# Nanobody substitutions against a GIY-YIG nuclease

The target is a GIY-YIG nuclease family protein from the Bacteroidota/Chlorobiota group.

Target sequence: MQKYFVYILQSDRGRHYIGQTSDLERRITEHNTPHNGFTGTTEKWEIQDYIEMPNRHEAMVLEHHLKKLKNWRKALKYLKELKMKK

Starting nanobody, numbered sequentially along its chain: QVQLQESGGGLVQAGGSLRLSCTASGRISPLYAMGWFRQAPGKDREFVAAISWLGSRTDNAGSVKGRFTISRDNAKNTVYLQMNSLKPEDTAVYYCAAIEGFSNRGVSDVVYWGQGTQVTVSS

Computed backbone of the complex, before any changes:
């Protein structure tokens, strides 16, 4: 039973990230893991909102659409409105 | 399955303070924020406050802003609601909640509810 998700992360420095994945918990861990060979950033990411999608194709389509908005507030609003129609 | 257990409710005079605690019986997914809702007699259950998974962000309903503070201790699997400057209007059953995402305030976004704890503020 494979699940697919589209998500918006927010960092402790006020940045946002939009992605899709089949394993949301692992992906959040990956976003918070230091770079190979370098401790990298201390920036921490956590989920702001997410939605489960019926398949990978629809998750990829939604992810692409949210990224094309180029505005995290619009992306978040779109995601919330989509969740209310479900 | 995660169970949420509230404690710390009771009777307090207006102007007083209470601290509610909510302990989870298991690991809370990083997909969830933790928060508090309340329900006064004859009213709908309403959002009070939420804290993000890492604890780095909090959100408060306007009616409690500046008076209530949400915090968490991940080592103890516990979320706290410090309630100061209490008013009779704060009288309600307070519910701990695990909420899908941080930015959501709706009862429909709640995945796990606690059983509730009564807070009564006398004038």
């Amino acid at each position: 039973m494979q699940k697919y998700f589209v998500y918006i992360l927010q960092s402790d420095r006020g940045r946002h990230y939009i992605g899709q994945t089949s394993d949301l918990e692992r992906r959040i861990t990956e976003h918070n893991t230091p770079h190979n060979g370098f401790t990298g950033t201390t920036e921490k990411w956590e989920i702001q909102d997410y939605i489960e999608m019926p398949n990978r194709h629809e998750a990829m389509v939604l992810e692409h659409h949210l990224k094309k908005l180029k505005n995290w507030r619009k992306a978040l609003k779109y995601l919330k409105e989509l969740k209310m129609k479900k | 399955q995660v169970q949420l257990q509230e404690s710390g409710g009771g009777l307090v005079q207006a102007g007083g303070s209470l601290r509610l605690s909510c302990t989870a019986s298991g690991r809370i997914s990083p997909l969830y924020a933790m928060g508090w809702f309340r329900q006064a007699p004859g009213k709908d259950r309403e959002f009070v406050a939420a804290i993000s998974w890492l604890g780095s962000r909090t959100d408060n309903a306007g009616s409690v802003k500046g008076r209530f503070t949400i915090s968490r201790d991940n080592a103890k699997n516990t979320v706290y609601l410090q309630m100061n400057s209490l008013k009779p209007e704060d009288t309600a059953v307070y519910y701990c909640a695990a909420i899908e995402g941080f930015s959501n305030r709706g009862v429909s976004d709640v995945v796990y509810w606690g059983q509730g704890t009564q807070v009564t503020v006398s004038s």

Every structure here is predicted, and every binding outcome is computed from those structures rather than measured.

## The CDR loops and the target surface

What happens when the nanobody takes L to I at position 31, R to T at 57 and E to N at 100?

Predicted binding is essentially unchanged, so the starting design remains the current lead. In CDR1, I31 keeps leucine's contacts with target L24, E25 and Y50 and adds I47. In CDR2, T57 loses arginine's hydrogen bonds to target Q10 and S11, while N100 in CDR3 still rests against target Y50.

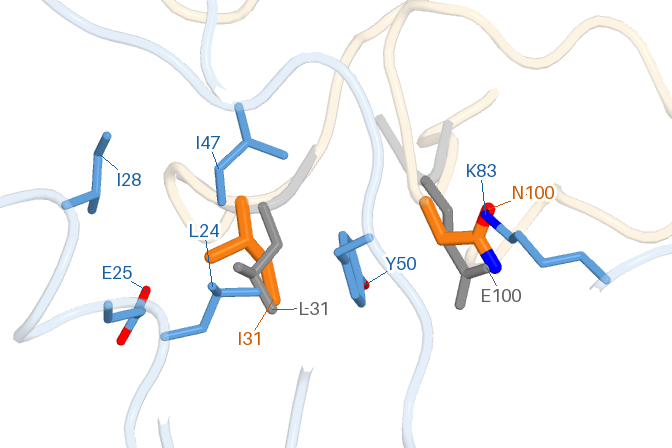
L to I at 31 and E to N at 100 near target L24, E25 and Y50, with old side chains gray, new ones orange and target residues blue. Dashes in these pictures mark polar contacts in a single prediction; the text goes by what most predictions agree on, which may be fewer bonds.

What about L to T at position 31 with N to G at 104?

Predicted affinity holds about level. T31 stays against target L24 and Y50 but leaves E25, and G104 gives up a hydrogen bond to target D49. Neither lost contact seems essential here.

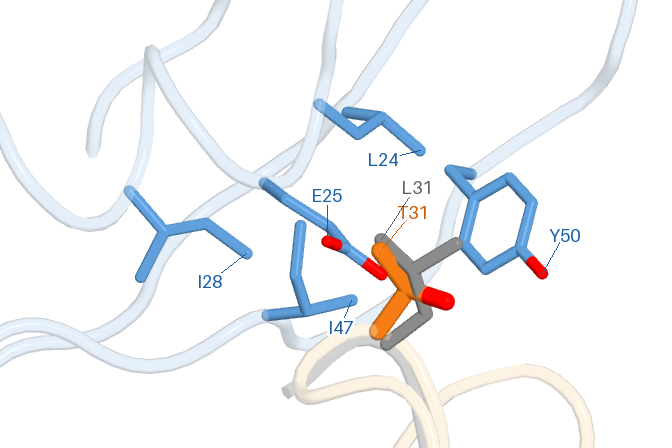
L to T at 31 beside target L24, E25 and Y50.

How does a mutant with L to R at position 54 and E to Q at 100 fare?

It is about as good a predicted binder as the current lead, which stays. R54 reproduces leucine's contacts with target K44 and E46, including a main-chain hydrogen bond that needs no particular side chain. Q100 adds a hydrogen bond to the target's Y50 backbone, without evident benefit.

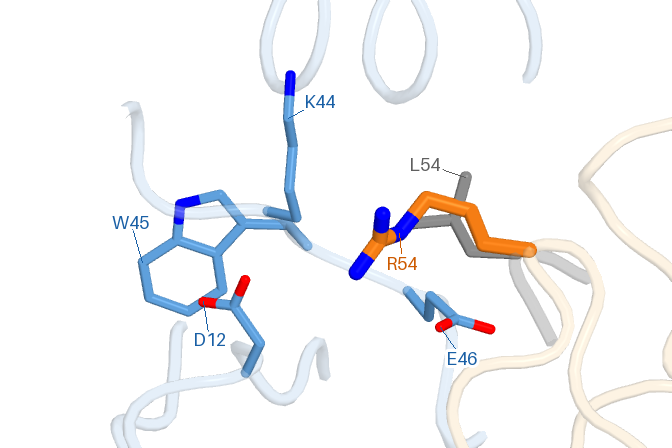
L to R at 54 beside target K44 and E46.

What follows from Y to I at position 32, L to Y at 54 and S to E at 56?

Predicted binding is reduced, and the mutant cannot be placed reliably on the target. S56 donates a hydrogen bond to target E46 in the current lead; glutamate cannot ordinarily do so and may be repelled, though any of these substitutions could contribute.

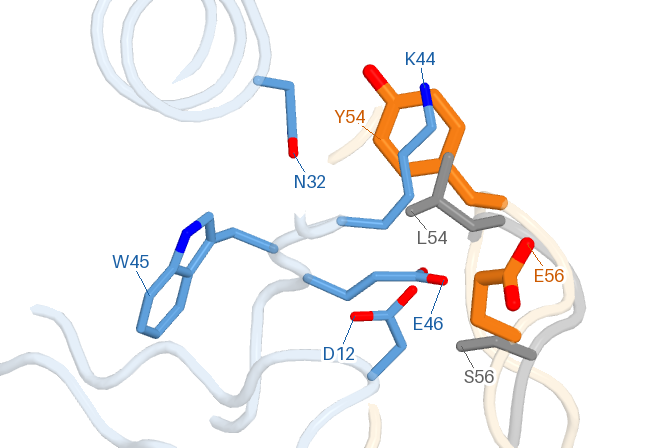
L to Y at 54 and S to E at 56 near target K44 and E46.

## CDR1 and the target's helix

What do R to L at position 27, P to V at 30 and R to H at 57 do?

Predicted affinity falls sharply, and the binding geometry becomes uncertain. Leucine cannot make R27's salt bridge to target E25, valine frees the backbone where P30 meets that same residue, and histidine has less reach toward target Q10. Their separate effects are unknown.

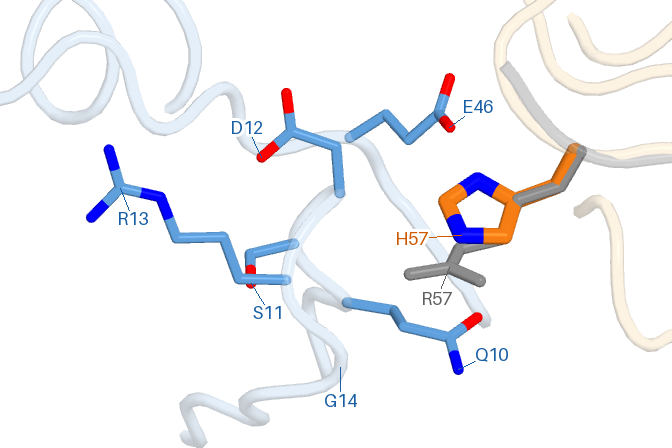
R to H at 57 near target Q10 and S11, with the mutant laid onto the earlier design's pose.

How about S to T at position 29, L to V at 31 and S to F at 103?

This mutant is a poorer predicted binder, with no dependable placement. S29 normally hydrogen-bonds to target E25, and S103 to target Q48 and K80. Replacing serine with a bulky nonpolar ring at 103 is a plausible, unconfirmed cause.

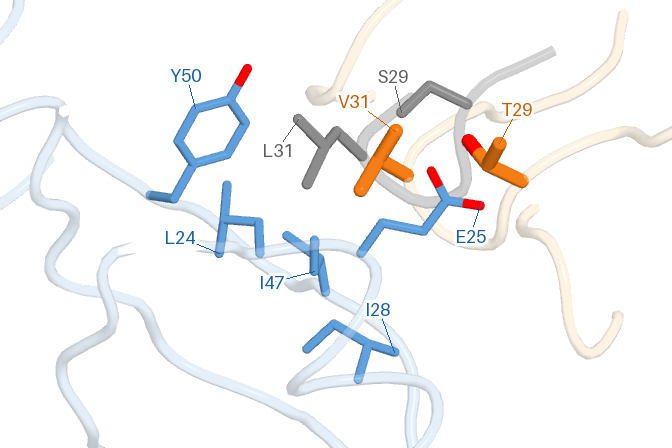
L to V at 31 and S to T at 29 near target L24 and E25.

What if L to V at position 31 comes with S to G at 52 and S to N at 56?

Predicted binding is improved, and this mutant becomes the current lead. V31 retains leucine's contacts, while G52 and N56 surrender the serines' hydrogen bonds to target E46. Elsewhere, L54 reaches target W45 and F102 gains a backbone hydrogen bond with target I47, suggesting that the loops settle better against the strand.

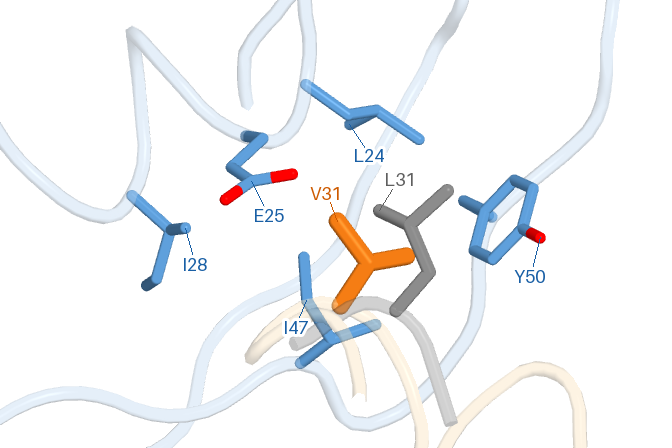
L to V at 31 among target L24, E25, I47 and Y50.

What comes of V to M at position 31, E to Y at 100 and G to N at 101?

Predicted affinity drops steeply, and no trustworthy arrangement emerges. Tyrosine removes the salt bridge that E100 makes with target K83 in the current lead. G101 lies beside target I47 to Y50, where an added side chain may crowd the loop.

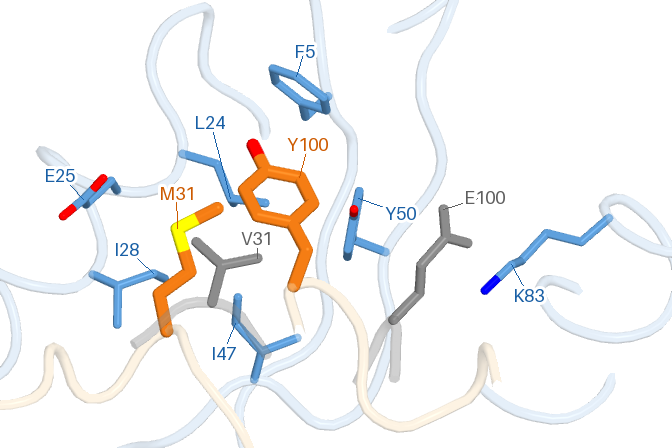
V to M at 31 and E to Y at 100 near target L24, Y50 and K83.

## Around target E46

What is the effect of G to W at position 55, R to K at 57 and F to Y at 102?

Predicted binding is reduced. W55 makes new contacts with target S11, D12, K44 and E46, and Y102 hydrogen-bonds to target Q10. However, K57 loses arginine's hydrogen bonds, Y102 lacks the backbone bond with target Q48, and L54 no longer leans on W45 and E46. The added contacts apparently fail to compensate.

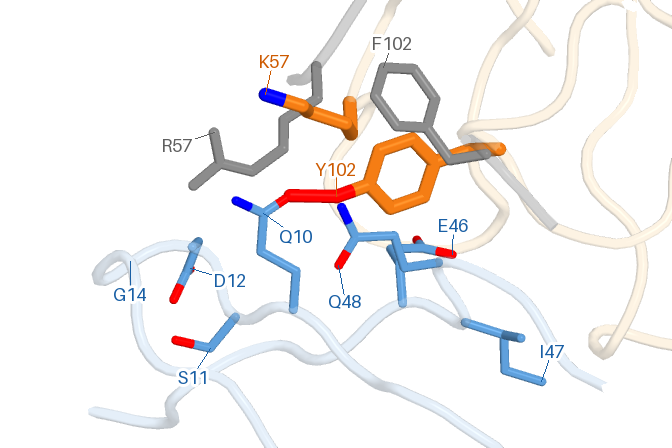
F to Y at 102 and R to K at 57 near target Q10, E46 and Q48.

Where do G to N at position 52, L to S at 54 and S to P at 103 lead?

The result is a much poorer predicted binder. N52 gains a hydrogen bond to target E46, but the backbones at nanobody positions 53 and 54 lose theirs. P103 loses serine's bonds to target Q48, consistent with proline having no backbone NH to donate.

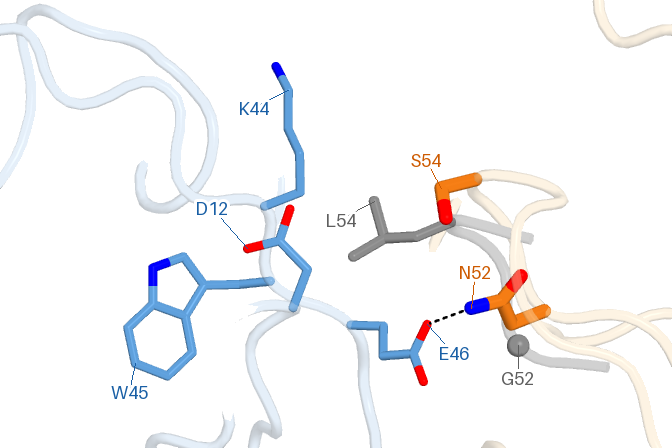
L to S at 54 and G to N at 52 near target K44, W45 and E46.

What happens with S to G at position 29 and Y to K at 32?

Predicted binding is greatly reduced, and the nanobody's position is unresolved. Glycine removes the hydroxyl that bonds to target E25 and may loosen CDR1. Y32 only grazes target Y50, so contacts reveal little about its role.

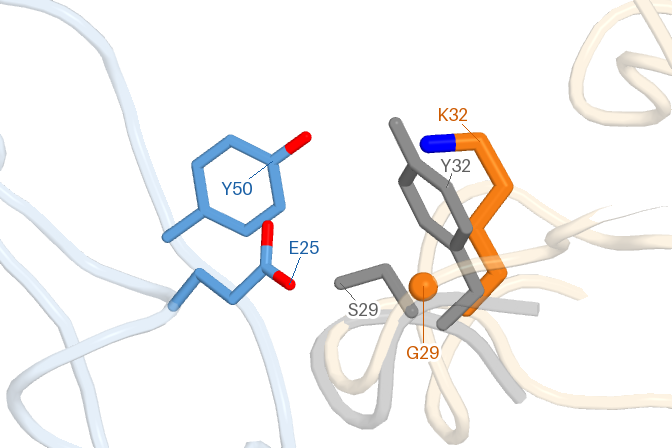
S to G at 29 and Y to K at 32 near target E25 and Y50.

How do P to R at position 30, L to Q at 54 and E to R at 100 perform?

Predicted affinity falls. R30 merely skims the helix where proline sits against target E25 and I28. Q54 gains a hydrogen bond to target N32 but leaves K44 and W45, and the charge reversal at 100 removes the salt bridge to target K83.

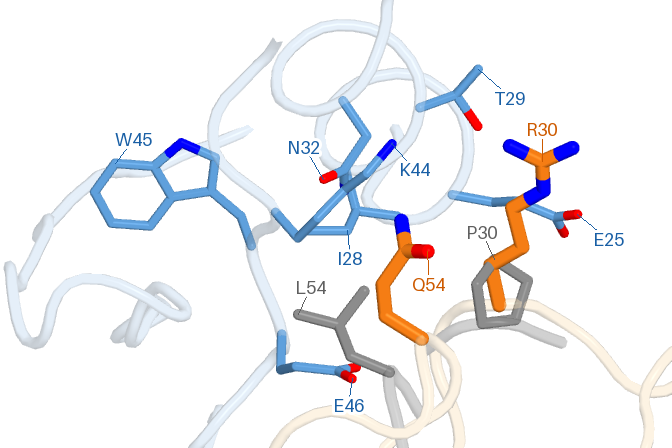
L to Q at 54 and P to R at 30 near target E25, I28, N32 and E46.

What about L to Y at position 54 with N to T at 56?

Predicted affinity rises sharply, making this mutant the current lead. Y54 trades target K44 and W45 for N32 while keeping E46. T56 nestles against target D12 and K44 and bonds to E46 through both hydroxyl and backbone, and G55 adds its own backbone bond. This cluster of donors around the carboxylate probably outweighs losing the bonds from R57 to target Q10 and from E100 to target K83. Tyrosine at 54 also appears in an earlier, poorer predicted binder, so credit goes to the combination.

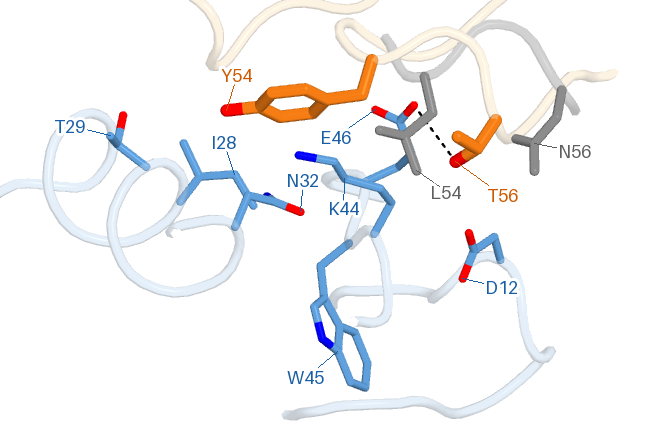
L to Y at 54 and N to T at 56 near target D12, N32, K44 and E46.

## CDR2 and CDR3 along the target's strand

What results from R to K at position 57, S to P at 103 and N to R at 104?

Predicted binding is heavily reduced. K57 keeps only target D12, and P103 loses its hydrogen bonds to target Q48 and K80. R104 forms a salt bridge with target D49 but brings positive charge close to K83. The backbone bonds from G55 and T56 to target E46 also disappear.

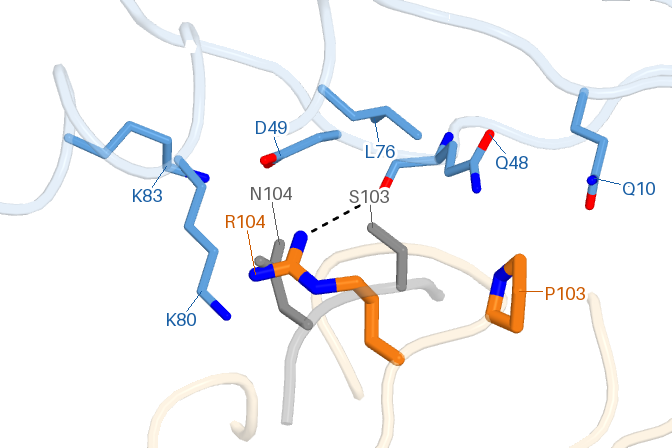
N to R at 104 and S to P at 103 near target Q48, D49, K80 and K83.

What do R to T at position 57 and F to Q at 102 change?

They give a poorer predicted binder. T57 hydrogen-bonds to target E46 but leaves Q10 and D12. Q102 preserves the backbone pairing yet loses the ring's contacts with target Q10, E46, I47 and Q48. Since an earlier mutant tolerates T57, losing the ring is the likelier cause.

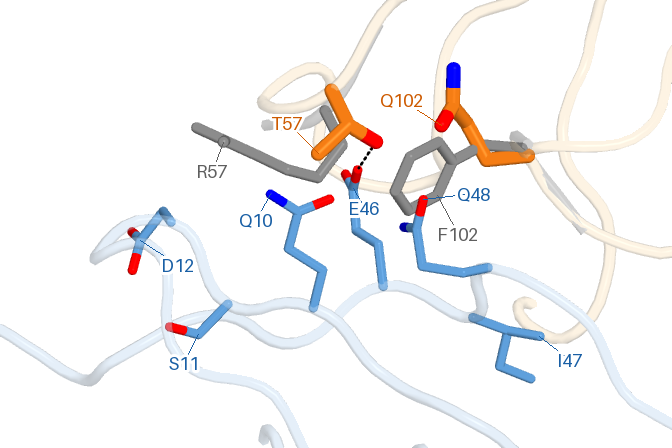
F to Q at 102 and R to T at 57 near target Q10, E46, I47 and Q48.

How does the nanobody respond to Y to F at position 54, T to I at 56 and F to W at 102?

Predicted affinity falls a long way. F54 shifts from target E46 toward K44 and W45, and I56 lacks the hydroxyl that bonds to E46. W102 loses the backbone pairing with target I47 and Q48, perhaps because its larger ring displaces the loop.

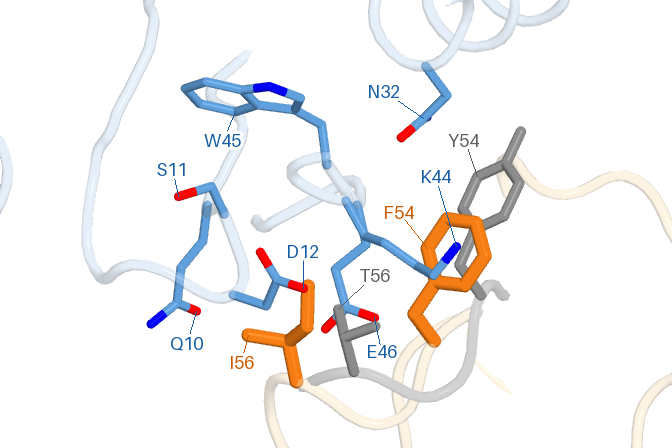
T to I at 56 and Y to F at 54 near target D12, N32 and E46.

What follows F to M at position 102, S to R at 103 and N to D at 104?

The mutant is a far poorer predicted binder. CDR3 loses its backbone pairing, with M102 only brushing target I47 and Q48. R103 forms a salt bridge with target D49 but approaches the like-charged K83. D104 loses asparagine's bonds to target D49 and K80, possibly repelled by D49.

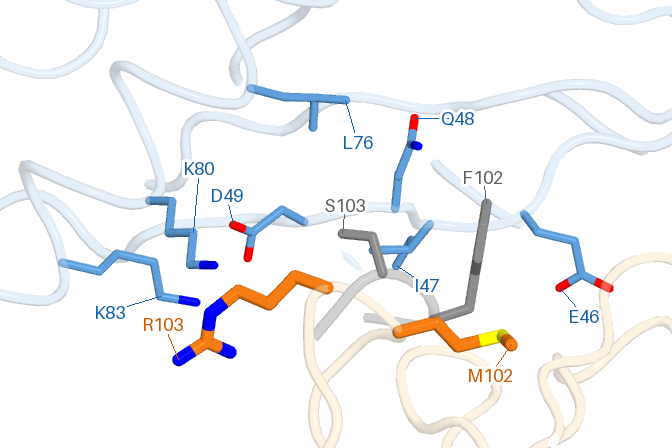
S to R at 103 and F to M at 102 near target I47, Q48, D49 and K83.

And T to P at position 56 with G to R at 101?

Predicted binding is strongly reduced. Lacking both a hydroxyl and a backbone NH, P56 loses threonine's bonds to target E46. R101 reaches target D49 and K83, again placing positive charges together.

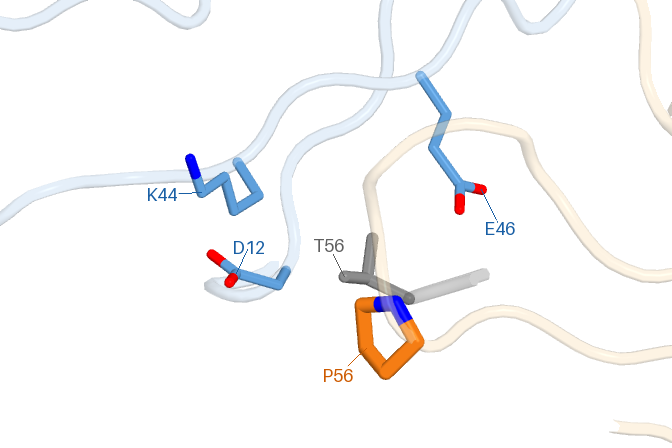
T to P at 56 beside target D12, K44 and E46.

## The whole interface

The best design carries L to V at position 31, S to G at 52, L to Y at 54 and S to T at 56. It is a far better predicted binder than the start, with a confidently modelled interface.

Final sequence: QVQLQESGGGLVQAGGSLRLSCTASGRISPVYAMGWFRQAPGKDREFVAAIGWYGTRTDNAGSVKGRFTISRDNAKNTVYLQMNSLKPEDTAVYYCAAIEGFSNRGVSDVVYWGQGTQVTVSS

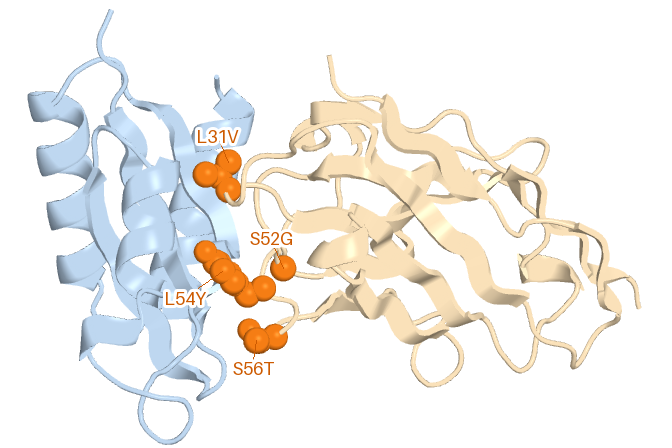
The final complex, with the target pale blue, the nanobody pale orange and side chains that differ from the start as orange spheres.

The predictions favor a binder that surrounds target E46 with hydrogen-bond donors: the backbone of nanobody positions 53 to 56 and a small hydroxyl side chain at 56, alongside G52 and a tyrosine at 54 that reaches target N32. They also favor backbone pairing with target I47 and Q48, supported by phenylalanine at 102 and serine at 103. In CDR1, they favor keeping R27, S29 and P30 against target E25, with a compact side chain at 31 near target L24. Nanobody positions 57, 100 and 104 tolerate some change in the starting design.

Although most substitutions are tested only in combination, the predictions argue against proline at 56 or 103, acid at 56, enlarging G101 or F102, and arginine in CDR3 near target D49, where K83 lies close by.